# A nanobody against Plebeiobacterium bacteriohemerythrin

Target, bacteriohemerythrin from Plebeiobacterium: MAIIKWNESYNLNIKIIDEQHKKLVDMINEFYLEIQNKSSNELIGDLIKKMKEYISFHFKTEEELLERSGYKNLLEHKVKHKEFTDKVANLEERFLNGRMVLSFEITNFLKDWLITHIQKSDKDYVSSVLN

Starting nanobody (VHH, 113 residues): QVQLVESGGGLVQPGRSLRLSCAASGYDYVPVLVAWYRQAPGKQRELVASILINGKTNYADSVKGRFTISRDNGKNTVYLQMNSLKPEDTAVYYCNVLAPTYWGQGTQVTVSS

Structure prediction before any mutation:
């Protein structure tokens, strides 16, 4: 069973952003499943790397959109992106160096951060893009 | 499969005008943001102009008042009208759509006497 089920309230109605958010949800669900299945460290490490790369791609996409839309809270939004990007990079480093025991606390952190970010921080910028 | 095709570049004298076009195909929706970038020899690629789906536009200071970006969503085409061209506008001009990020192959604009 997926740790995140897509909810209509997550839609911002900016199609490309919604598509990227859905991709992130899928990656977190896959990560959760592979931890549950006790998959190899190589597979888990590859998933963390792919999530890290997609997170960076997604944040760059959002930040360009927000800059061009004149979104007034862009700096604050970028700070939240940087904080999360740094935490995911730290997760990857600790896992690859054998200094981390995988747990569902990590997947709950990723889930809670993403859902909160979409529903609070991302919702705030919608009118600057669409209206 | 998304494709971006730039056209309208060429060699012109200072003070003349060109109109660049960017035709997008392979989208099942209208891009939320389309932009023109340019890259002169030995320089980094820089934003020239952008247009949002809601019609909001932005321009680099160096082109403000001379260039106009517009879009025809019915043709899925974005235009850059470049007036009062200067030698420093010489560059390869690229069309870009935000997401997923796609770049065209570029069209050369050369402004020289």
């Amino acid at each position: 069973m997926a740790i995140i089920k897509w909810n209509e309230s997550y839609n911002l109605n900016i199609k490309i952003i919604d598509e990227q958010h859905k991709k992130l949800v899928d990656m977190i669900n896959e990560f959760y499943l592979e931890i549950q299945n006790k998959s190899s460290n190589e597979l888990i490490g590859d998933l963390i790397k792919k999530m890290k790369e997609y997170i960076s791609f997604h944040f760059k996409t959002e930040e360009e959109l927000l800059e061009r839309s004149g979104y007034k809270n862009l700096l604050e939004h970028k700070v939240k992106h940087k904080e999360f990007t740094d935490k995911v990079a730290n997760l990857e480093e600790r896992f690859l160096n054998g200094r981390m025991v995988l747990s569902f606390e990590i997947t709950n952190f990723l889930k809670d951060w993403l859902i909160t970010h979409i529903q609070k921080s991302d919702k705030d910028y919608v009118s600057s893009v669409l209206n | 499969q998304v494709q971006l095709v730039e056209s309208g570049g060429g060699l012109v004298q200072p003070g003349r005008s060109l109109r660049l076009s960017c035709a997008a195909s392979g989208y099942d929706y209208v891009p939320v943001l389309v932009a023109w970038y340019r890259q002169a020899p030995g320089k980094q690629r820089e934003l020239v102009a952008s247009i949002l789906i809601n019609g909001k536009t932005n321009y680099a200071d160096s082109v403000k008042g001379r260039f106009t970006i517009s879009r025809d969503n019915g043709k899925n085409t974005v235009y850059l009208q470049m007036n009062s061209l200067k030698p420093e506008d010489t560059a390869v001009y690229y069309c870009n759509v935000l997401a997923p990020t796609y770049w065209g192959q570029g069209t050369q604009v050369t402004v020289s006497s």

The site is mostly helical. It combines nonpolar target residues (I14, I16, L65, V129) with polar and charged ones (K15, T61, E64, R68, S69). In the starting design, CDR1 reaches target I14, K15, L65 and R68, CDR2 meets target R68, S69 and V129, and CDR3 covers target I16, T61, E64 and L65.

Nothing here is measured in a lab: every structure and every outcome is a computed prediction. Each mutant is built from and compared with the reference, the best design so far. Numbering is sequential along each chain, not by an antibody scheme, and residues belong to the binder unless marked as the target's.

## CDR1 and CDR3 around target K15, I16 and L65

The Y29->R + L33->D mutant is predicted to bind the target worse than the starting design. In the reference, CDR1 rests Y29 against target K15 and L33 against target R68. The mutant cannot be placed reliably, so its contacts are unknown. Arginine may be repelled by the lysine, and aspartate gives up nonpolar surface even though its charge complements target R68, but the two effects cannot be separated.

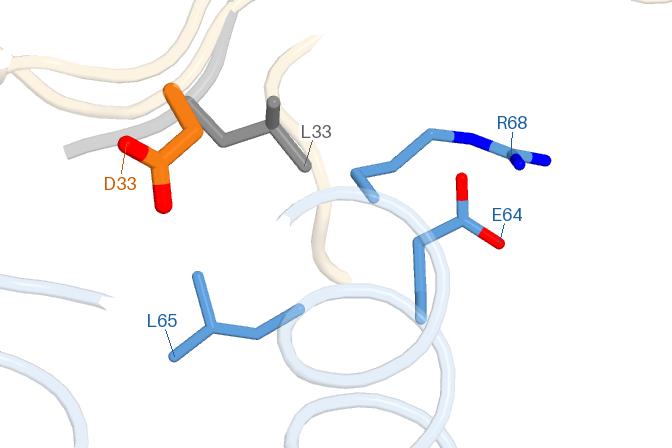
L33->D overlaid on the reference pose near target E64, L65 and R68, with the old side chain gray, the new one orange and target residues blue. Dashes in these pictures mark polar contacts in a single prediction; some don't hold up in repeat predictions, and the text doesn't count them.

As a variant of the reference, V32->I is a weaker predicted binder. V32 in CDR1 sits against target I14 and L65, and no dependable pose emerges with isoleucine. The mutation keeps the branched, nonpolar character and adds only a methylene, which suggests there is little spare room here.

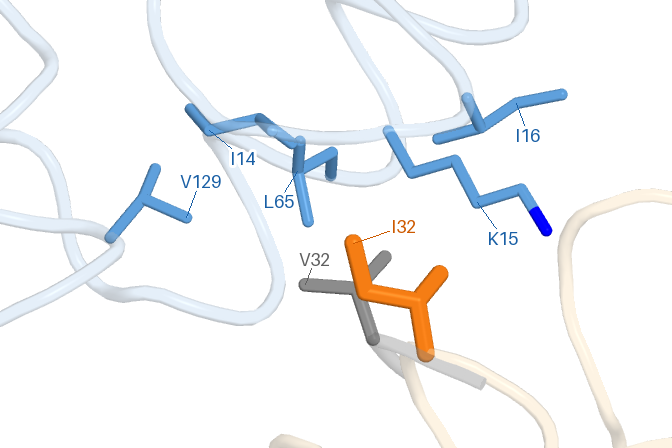
V32->I among target I14, K15, I16, L65 and V129.

Once L98->R + P100->R is introduced, the nanobody becomes a weaker binder in the prediction. In CDR3, L98 lies across target T61, E64 and L65, while P100 only grazes target I16 and F57. The mutant's placement is uncertain. Arginine could in principle pair with target E64, but losing leucine's fit or crowding positive charges into a short loop may cost more.

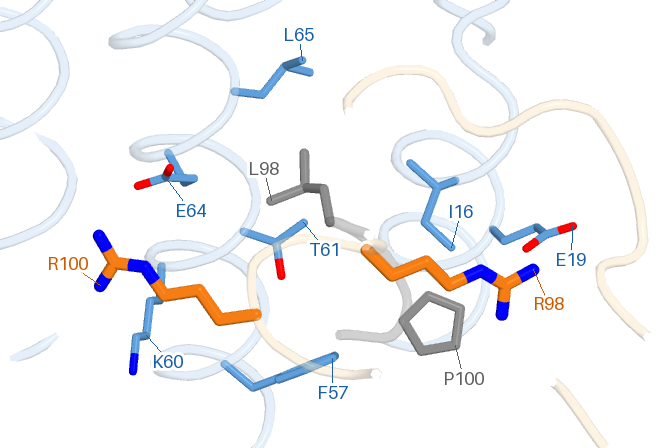
L98->R + P100->R overlaid on the reference pose, near target I16, F57, T61, E64 and L65.

Y29->F weakens predicted binding to the target. Y29 leans on target K15, and phenylalanine keeps the ring while removing the hydroxyl. That points to a role for the hydroxyl, yet the reference shows no hydrogen bond from it to the target and the mutant has no trustworthy pose. The contacts do not explain this result.

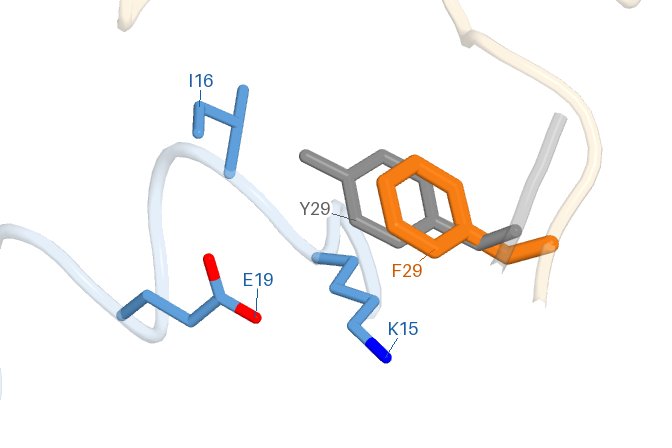
Y29->F beside target K15, I16 and E19.

Relative to the reference, A99->T makes the nanobody a better predicted binder. A99 in CDR3 touches target I16, whereas T99 holds no consistent contact with the target. Over in CDR2, L52 gains contact with target V129, so the benefit may come indirectly from how the nanobody settles on the site. A99->T is carried forward into the new reference.

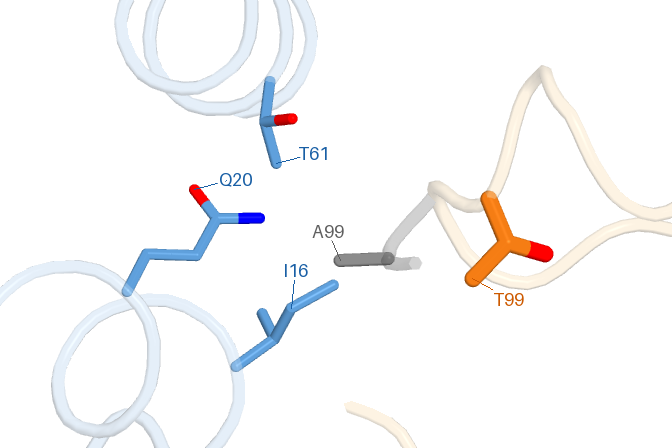
A99->T with target I16, Q20 and T61.

## CDR2 and its neighbors along target E67 to S69

L33->F + K56->R is likely a large setback for predicted binding. L33 lies against target R68, and K56 in CDR2 against the adjacent target S69. The mutant finds no well-defined position on the target. Both replacements are bulkier and may crowd this stretch of helix, though either could be responsible alone.

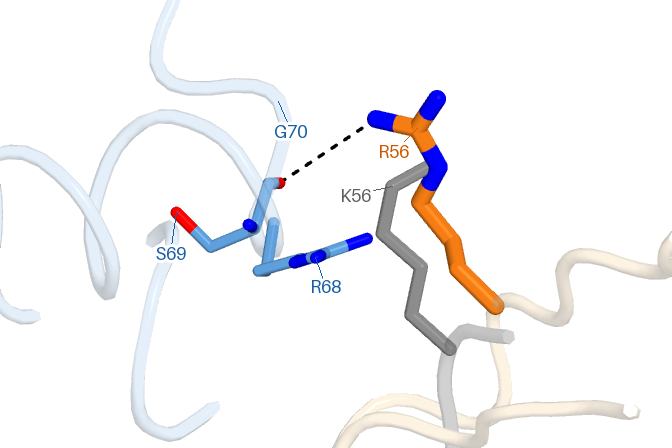
K56->R next to target R68, S69 and G70.

The N58->K + P100->N mutant is predicted to bind the target better. N58 in CDR2 hydrogen-bonds to the backbone of target R68; the longer K58 reaches the backbone of target E67 and lies along target R68. Position 100 has no stable target contact before or after, but its neighbor T99 now meets target I16, F57 and T61.

Lysine's amine suits a backbone carbonyl, and removing proline may let CDR3 settle closer. Neither mutation is tested alone, so the credit belongs to the pair. Both join T99 in the reference.

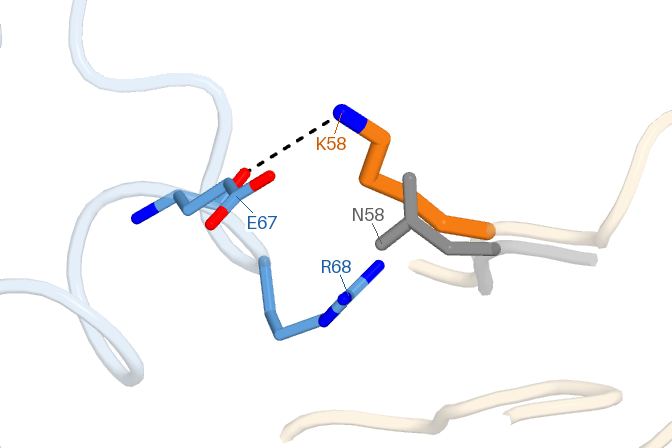
N58->K alongside target E67 and R68.

## The CDR1 edge near target K15

As a variant of the new reference, Y29->N is a weaker binder by computation. Tyrosine rests against target K15, while asparagine hardly reaches it. A broad ring probably covers the lysine's aliphatic stem better than a short amide can, although the earlier phenylalanine mutant suggests that a ring alone is not enough.

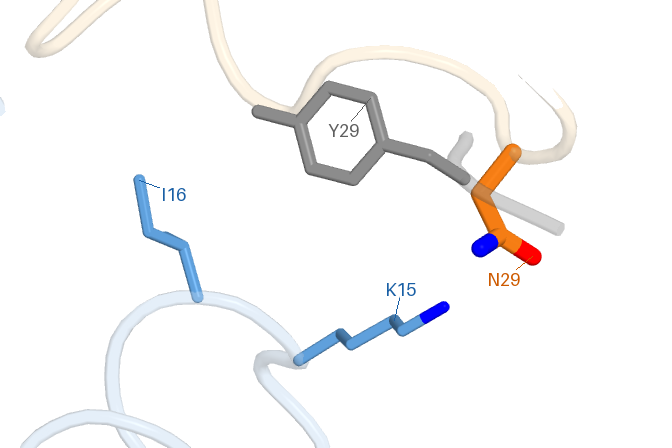
Y29->N near target K15 and I16.

With D28->S introduced, the nanobody is predicted to bind about as tightly as before. D28 in CDR1 forms a salt bridge with target K15 in the starting design, but it has no persistent target contact in the current reference, and neither does serine. Its charge appears dispensable in this background. The reference keeps D28.

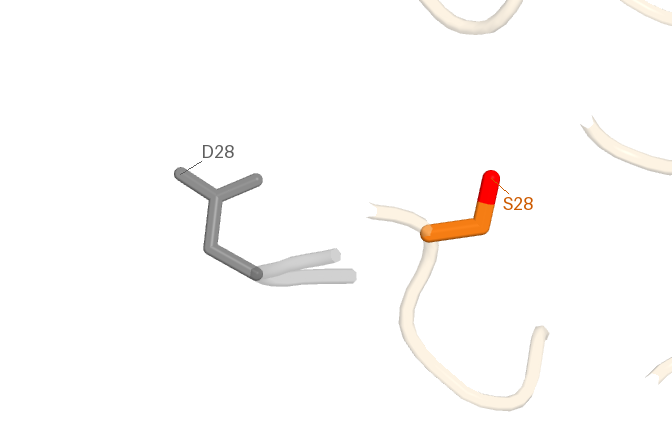
D28->S with the earlier binder overlaid on the new pose, and no target residue near enough to draw.

## Packing across the loops, around target I16, L65 and R68

V32->I + S50->G greatly weakens modelled binding. V32 contacts target I14 and L65, and S50 in CDR2 sits against target R68; the mutant's pose is too uncertain to read. V32->I is already unfavorable alone in the starting background. Glycine may add to the damage by removing a contact and loosening the backbone, but its share is not isolated.

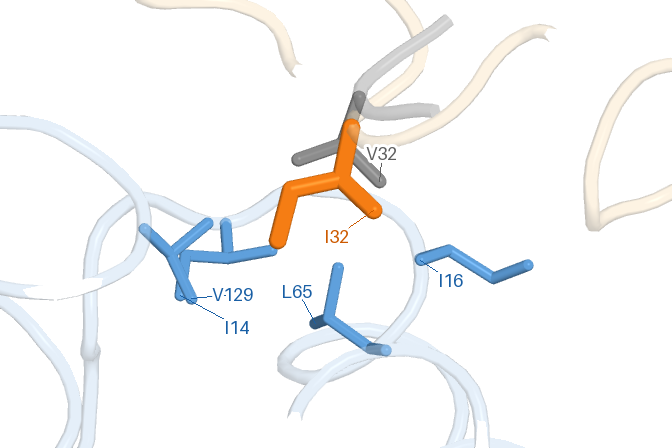
V32->I overlaid on the reference pose, with target I14, I16, L65 and V129.

Relative to the reference, L52->N + L98->V makes the nanobody a far poorer predicted binder. L52 spans target R68, S69 and V129, and L98 at this stage touches target I16, T61, E64 and L65. No reliable complex emerges for the mutant. Making one leucine polar and shortening the other plausibly erodes nonpolar packing in both CDR2 and CDR3.

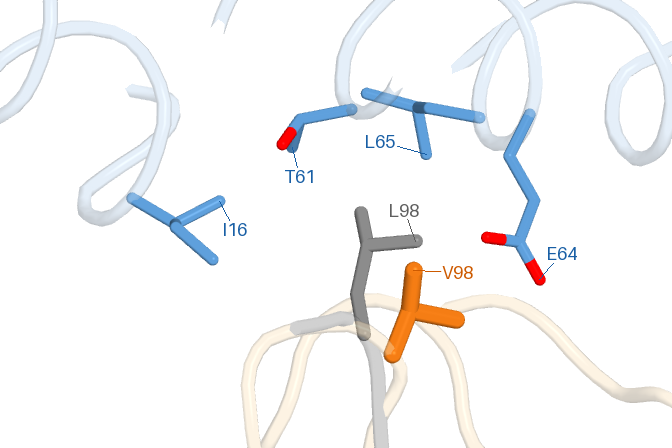
L98->V overlaid on the reference pose, facing target I16, T61, E64 and L65.

T99->A is likely an improvement in computed binding. T99 contacts target I16, F57 and T61; alanine keeps target I16 and T61, while L98 loses its touch on target I16. These losses do not by themselves explain a gain.

This mutation undoes the earlier favorable A99->T, but now with K58 and N100 present. The preference at position 99 therefore seems to depend on its surroundings, perhaps on whether proline comes next. The reference now carries A99, K58 and N100.

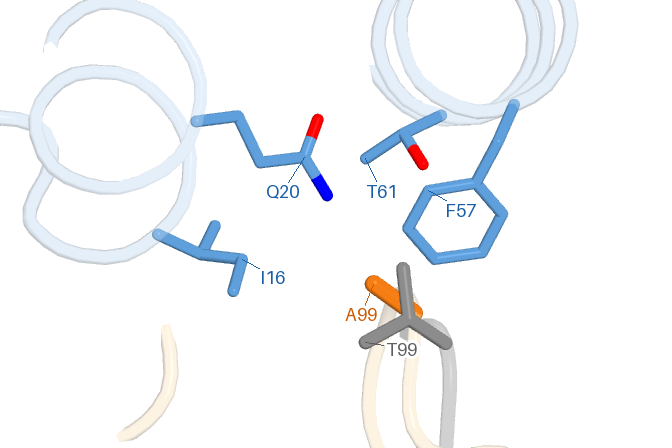
T99->A with target I16, Q20, F57 and T61.

The L52->A + L98->E mutant is expected to bind the target far worse. L52 contacts target S69 and V129, whereas alanine only brushes target R68 and S69. E98 touches target I16 in place of leucine's partners, target T61, E64 and L65. The nanobody shifts, N54 loses its hold on target V129, and K56 loses its hydrogen bond to the backbone of target S69. Repulsion between E98 and target E64, lost bulk at position 52, or both could drive the move.

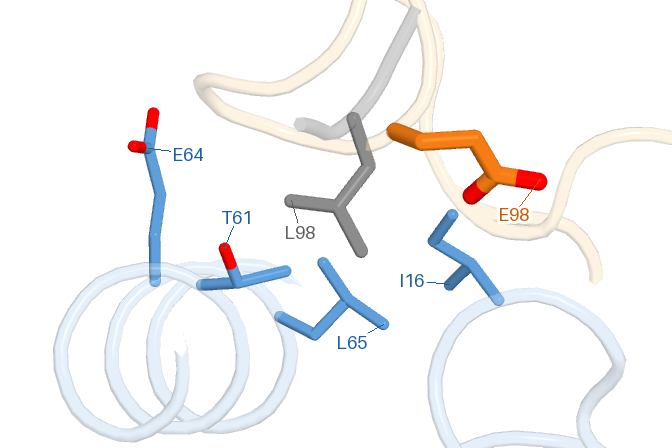
L98->E near target I16, T61, E64 and L65.

## The CDR2 tip at the target's C-terminus

N54->F sharply weakens predicted binding. N54 hydrogen-bonds to the backbone of target S128 and V129 and nestles against target V129, L130 and N131. Phenylalanine keeps only the contact with target L130, and L52 parts from target V129. K56 gains a hydrogen bond to the backbone of target S128, but K58 comes close to the like charge of target R68. The likely problem is that a nonpolar ring cannot replace an amide as a partner for exposed backbone.

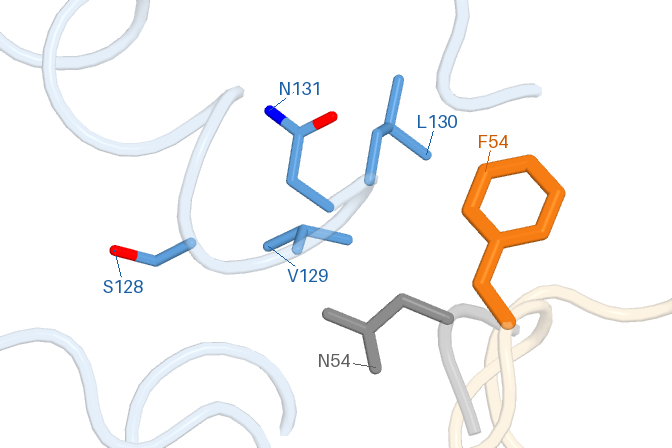
N54->F against target S128, V129, L130 and N131.

Compared with the reference, S50->Q + N54->V gives a much poorer binder in the prediction. S50 now hydrogen-bonds to target R68, and N54 holds the backbone of target S128 and V129. Where the mutant sits is unresolved. Valine's side chain cannot form hydrogen bonds, and glutamine may be too long for serine's place, so either mutation could contribute.

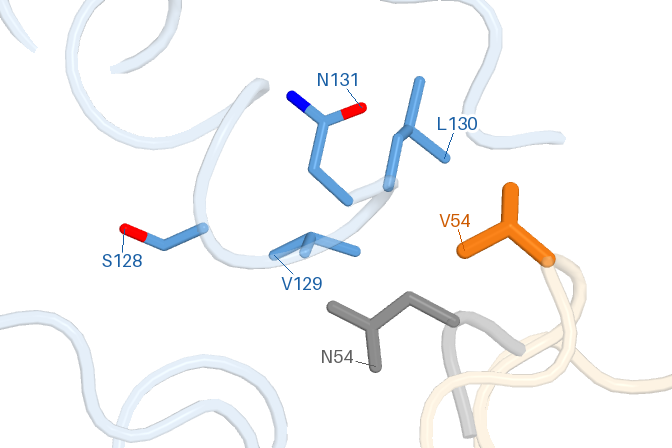
N54->V with target S128, V129, L130 and N131.

Once N54->D + K56->R is introduced, predicted binding becomes much weaker. D54 loses asparagine's hydrogen bonds and merely skims target L130 and N131, while L52 again leaves target V129. R56 keeps lysine's bond to the backbone of target S69 and adds bonds to the backbone of target S128 and V129, without rescuing the design. Aspartate resembles asparagine in shape but lacks its donor NH2, and its charge may be unwelcome near backbone carbonyls. K56->R could also carry a cost.

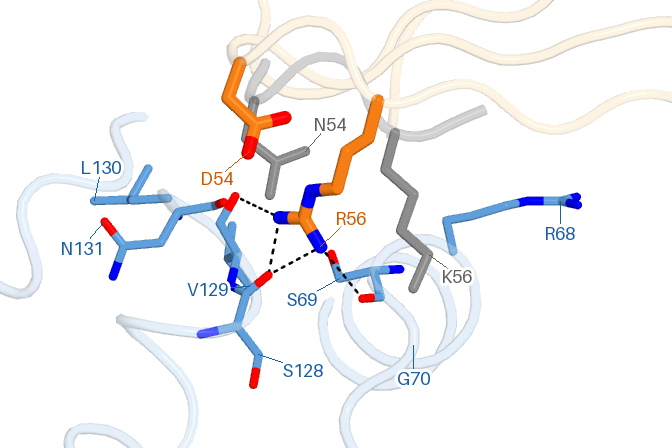
N54->D + K56->R among target R68 to G70 and target S128 to N131.

Relative to the reference, N54->H makes the nanobody a poorer predicted binder. Histidine contacts target L130 and hydrogen-bonds to its backbone, but the bonds to target S128 and V129 disappear, as does the contact between L52 and target V129. The drop is smaller than with phenylalanine, which suggests that a polar ring makes up for part of the loss while asparagine's compact shape fits better. The reference keeps N54.

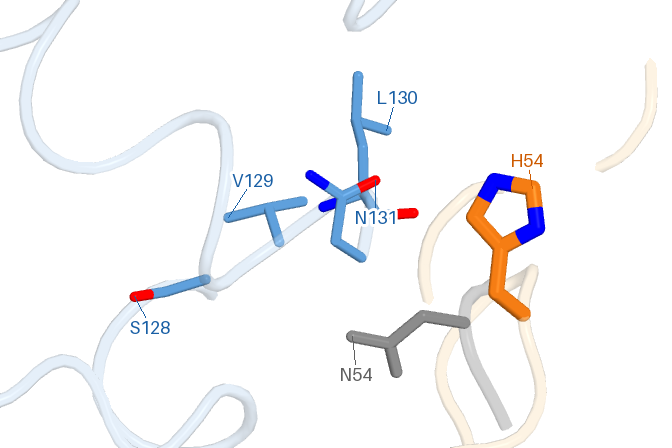
N54->H beside target S128, V129, L130 and N131.

## The whole interface

The best design is the reference left by T99->A. It differs from the start only by N58->K + P100->N, its predicted binding is far better, and its interface is modelled with confidence.

Final design: QVQLVESGGGLVQPGRSLRLSCAASGYDYVPVLVAWYRQAPGKQRELVASILINGKTKYADSVKGRFTISRDNGKNTVYLQMNSLKPEDTAVYYCNVLANTYWGQGTQVTVSS

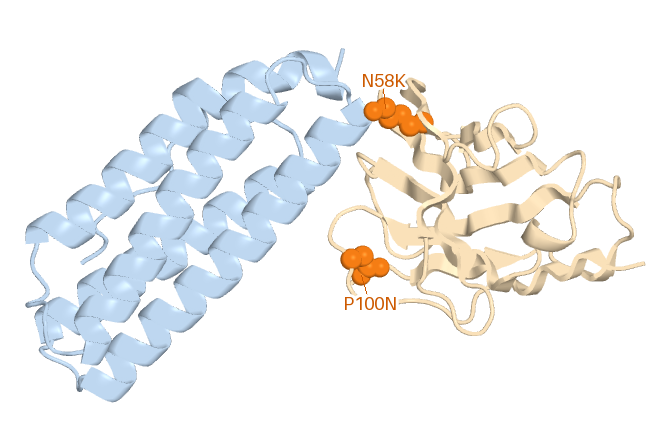
The final complex, with the target pale blue, the binder pale orange and the side chains changed by N58->K + P100->N as orange spheres.

The predictions favor closely fitted nonpolar side chains across this site: V32 on target I14 and L65, L98 on target T61, E64 and L65, and L52 on target S69 and V129. L33 and framework L47 lie against target R68, which also hydrogen-bonds to the small S50. Of these positions, only 32 is tested alone. At target K15, Y29 is preferred to both phenylalanine and asparagine.

In CDR2, they favor hydrogen-bond donors that reach the target's backbone. The clearest case is N54 at target S128 and V129, accompanied by K56 at target S69 and K58 at target E67. K58 is favored as a pair with N100, and in that background a small A99 is preferred against target I16 and T61. Position 28 appears to tolerate serine.

The predictions argue against enlarging V32 or replacing N54 with a ring. With less certainty, because these mutations come in pairs, they also disfavor charging or shortening L98, making L52 smaller or polar, putting valine or aspartate at position 54, and replacing L33, S50 or K56 with the residues tried.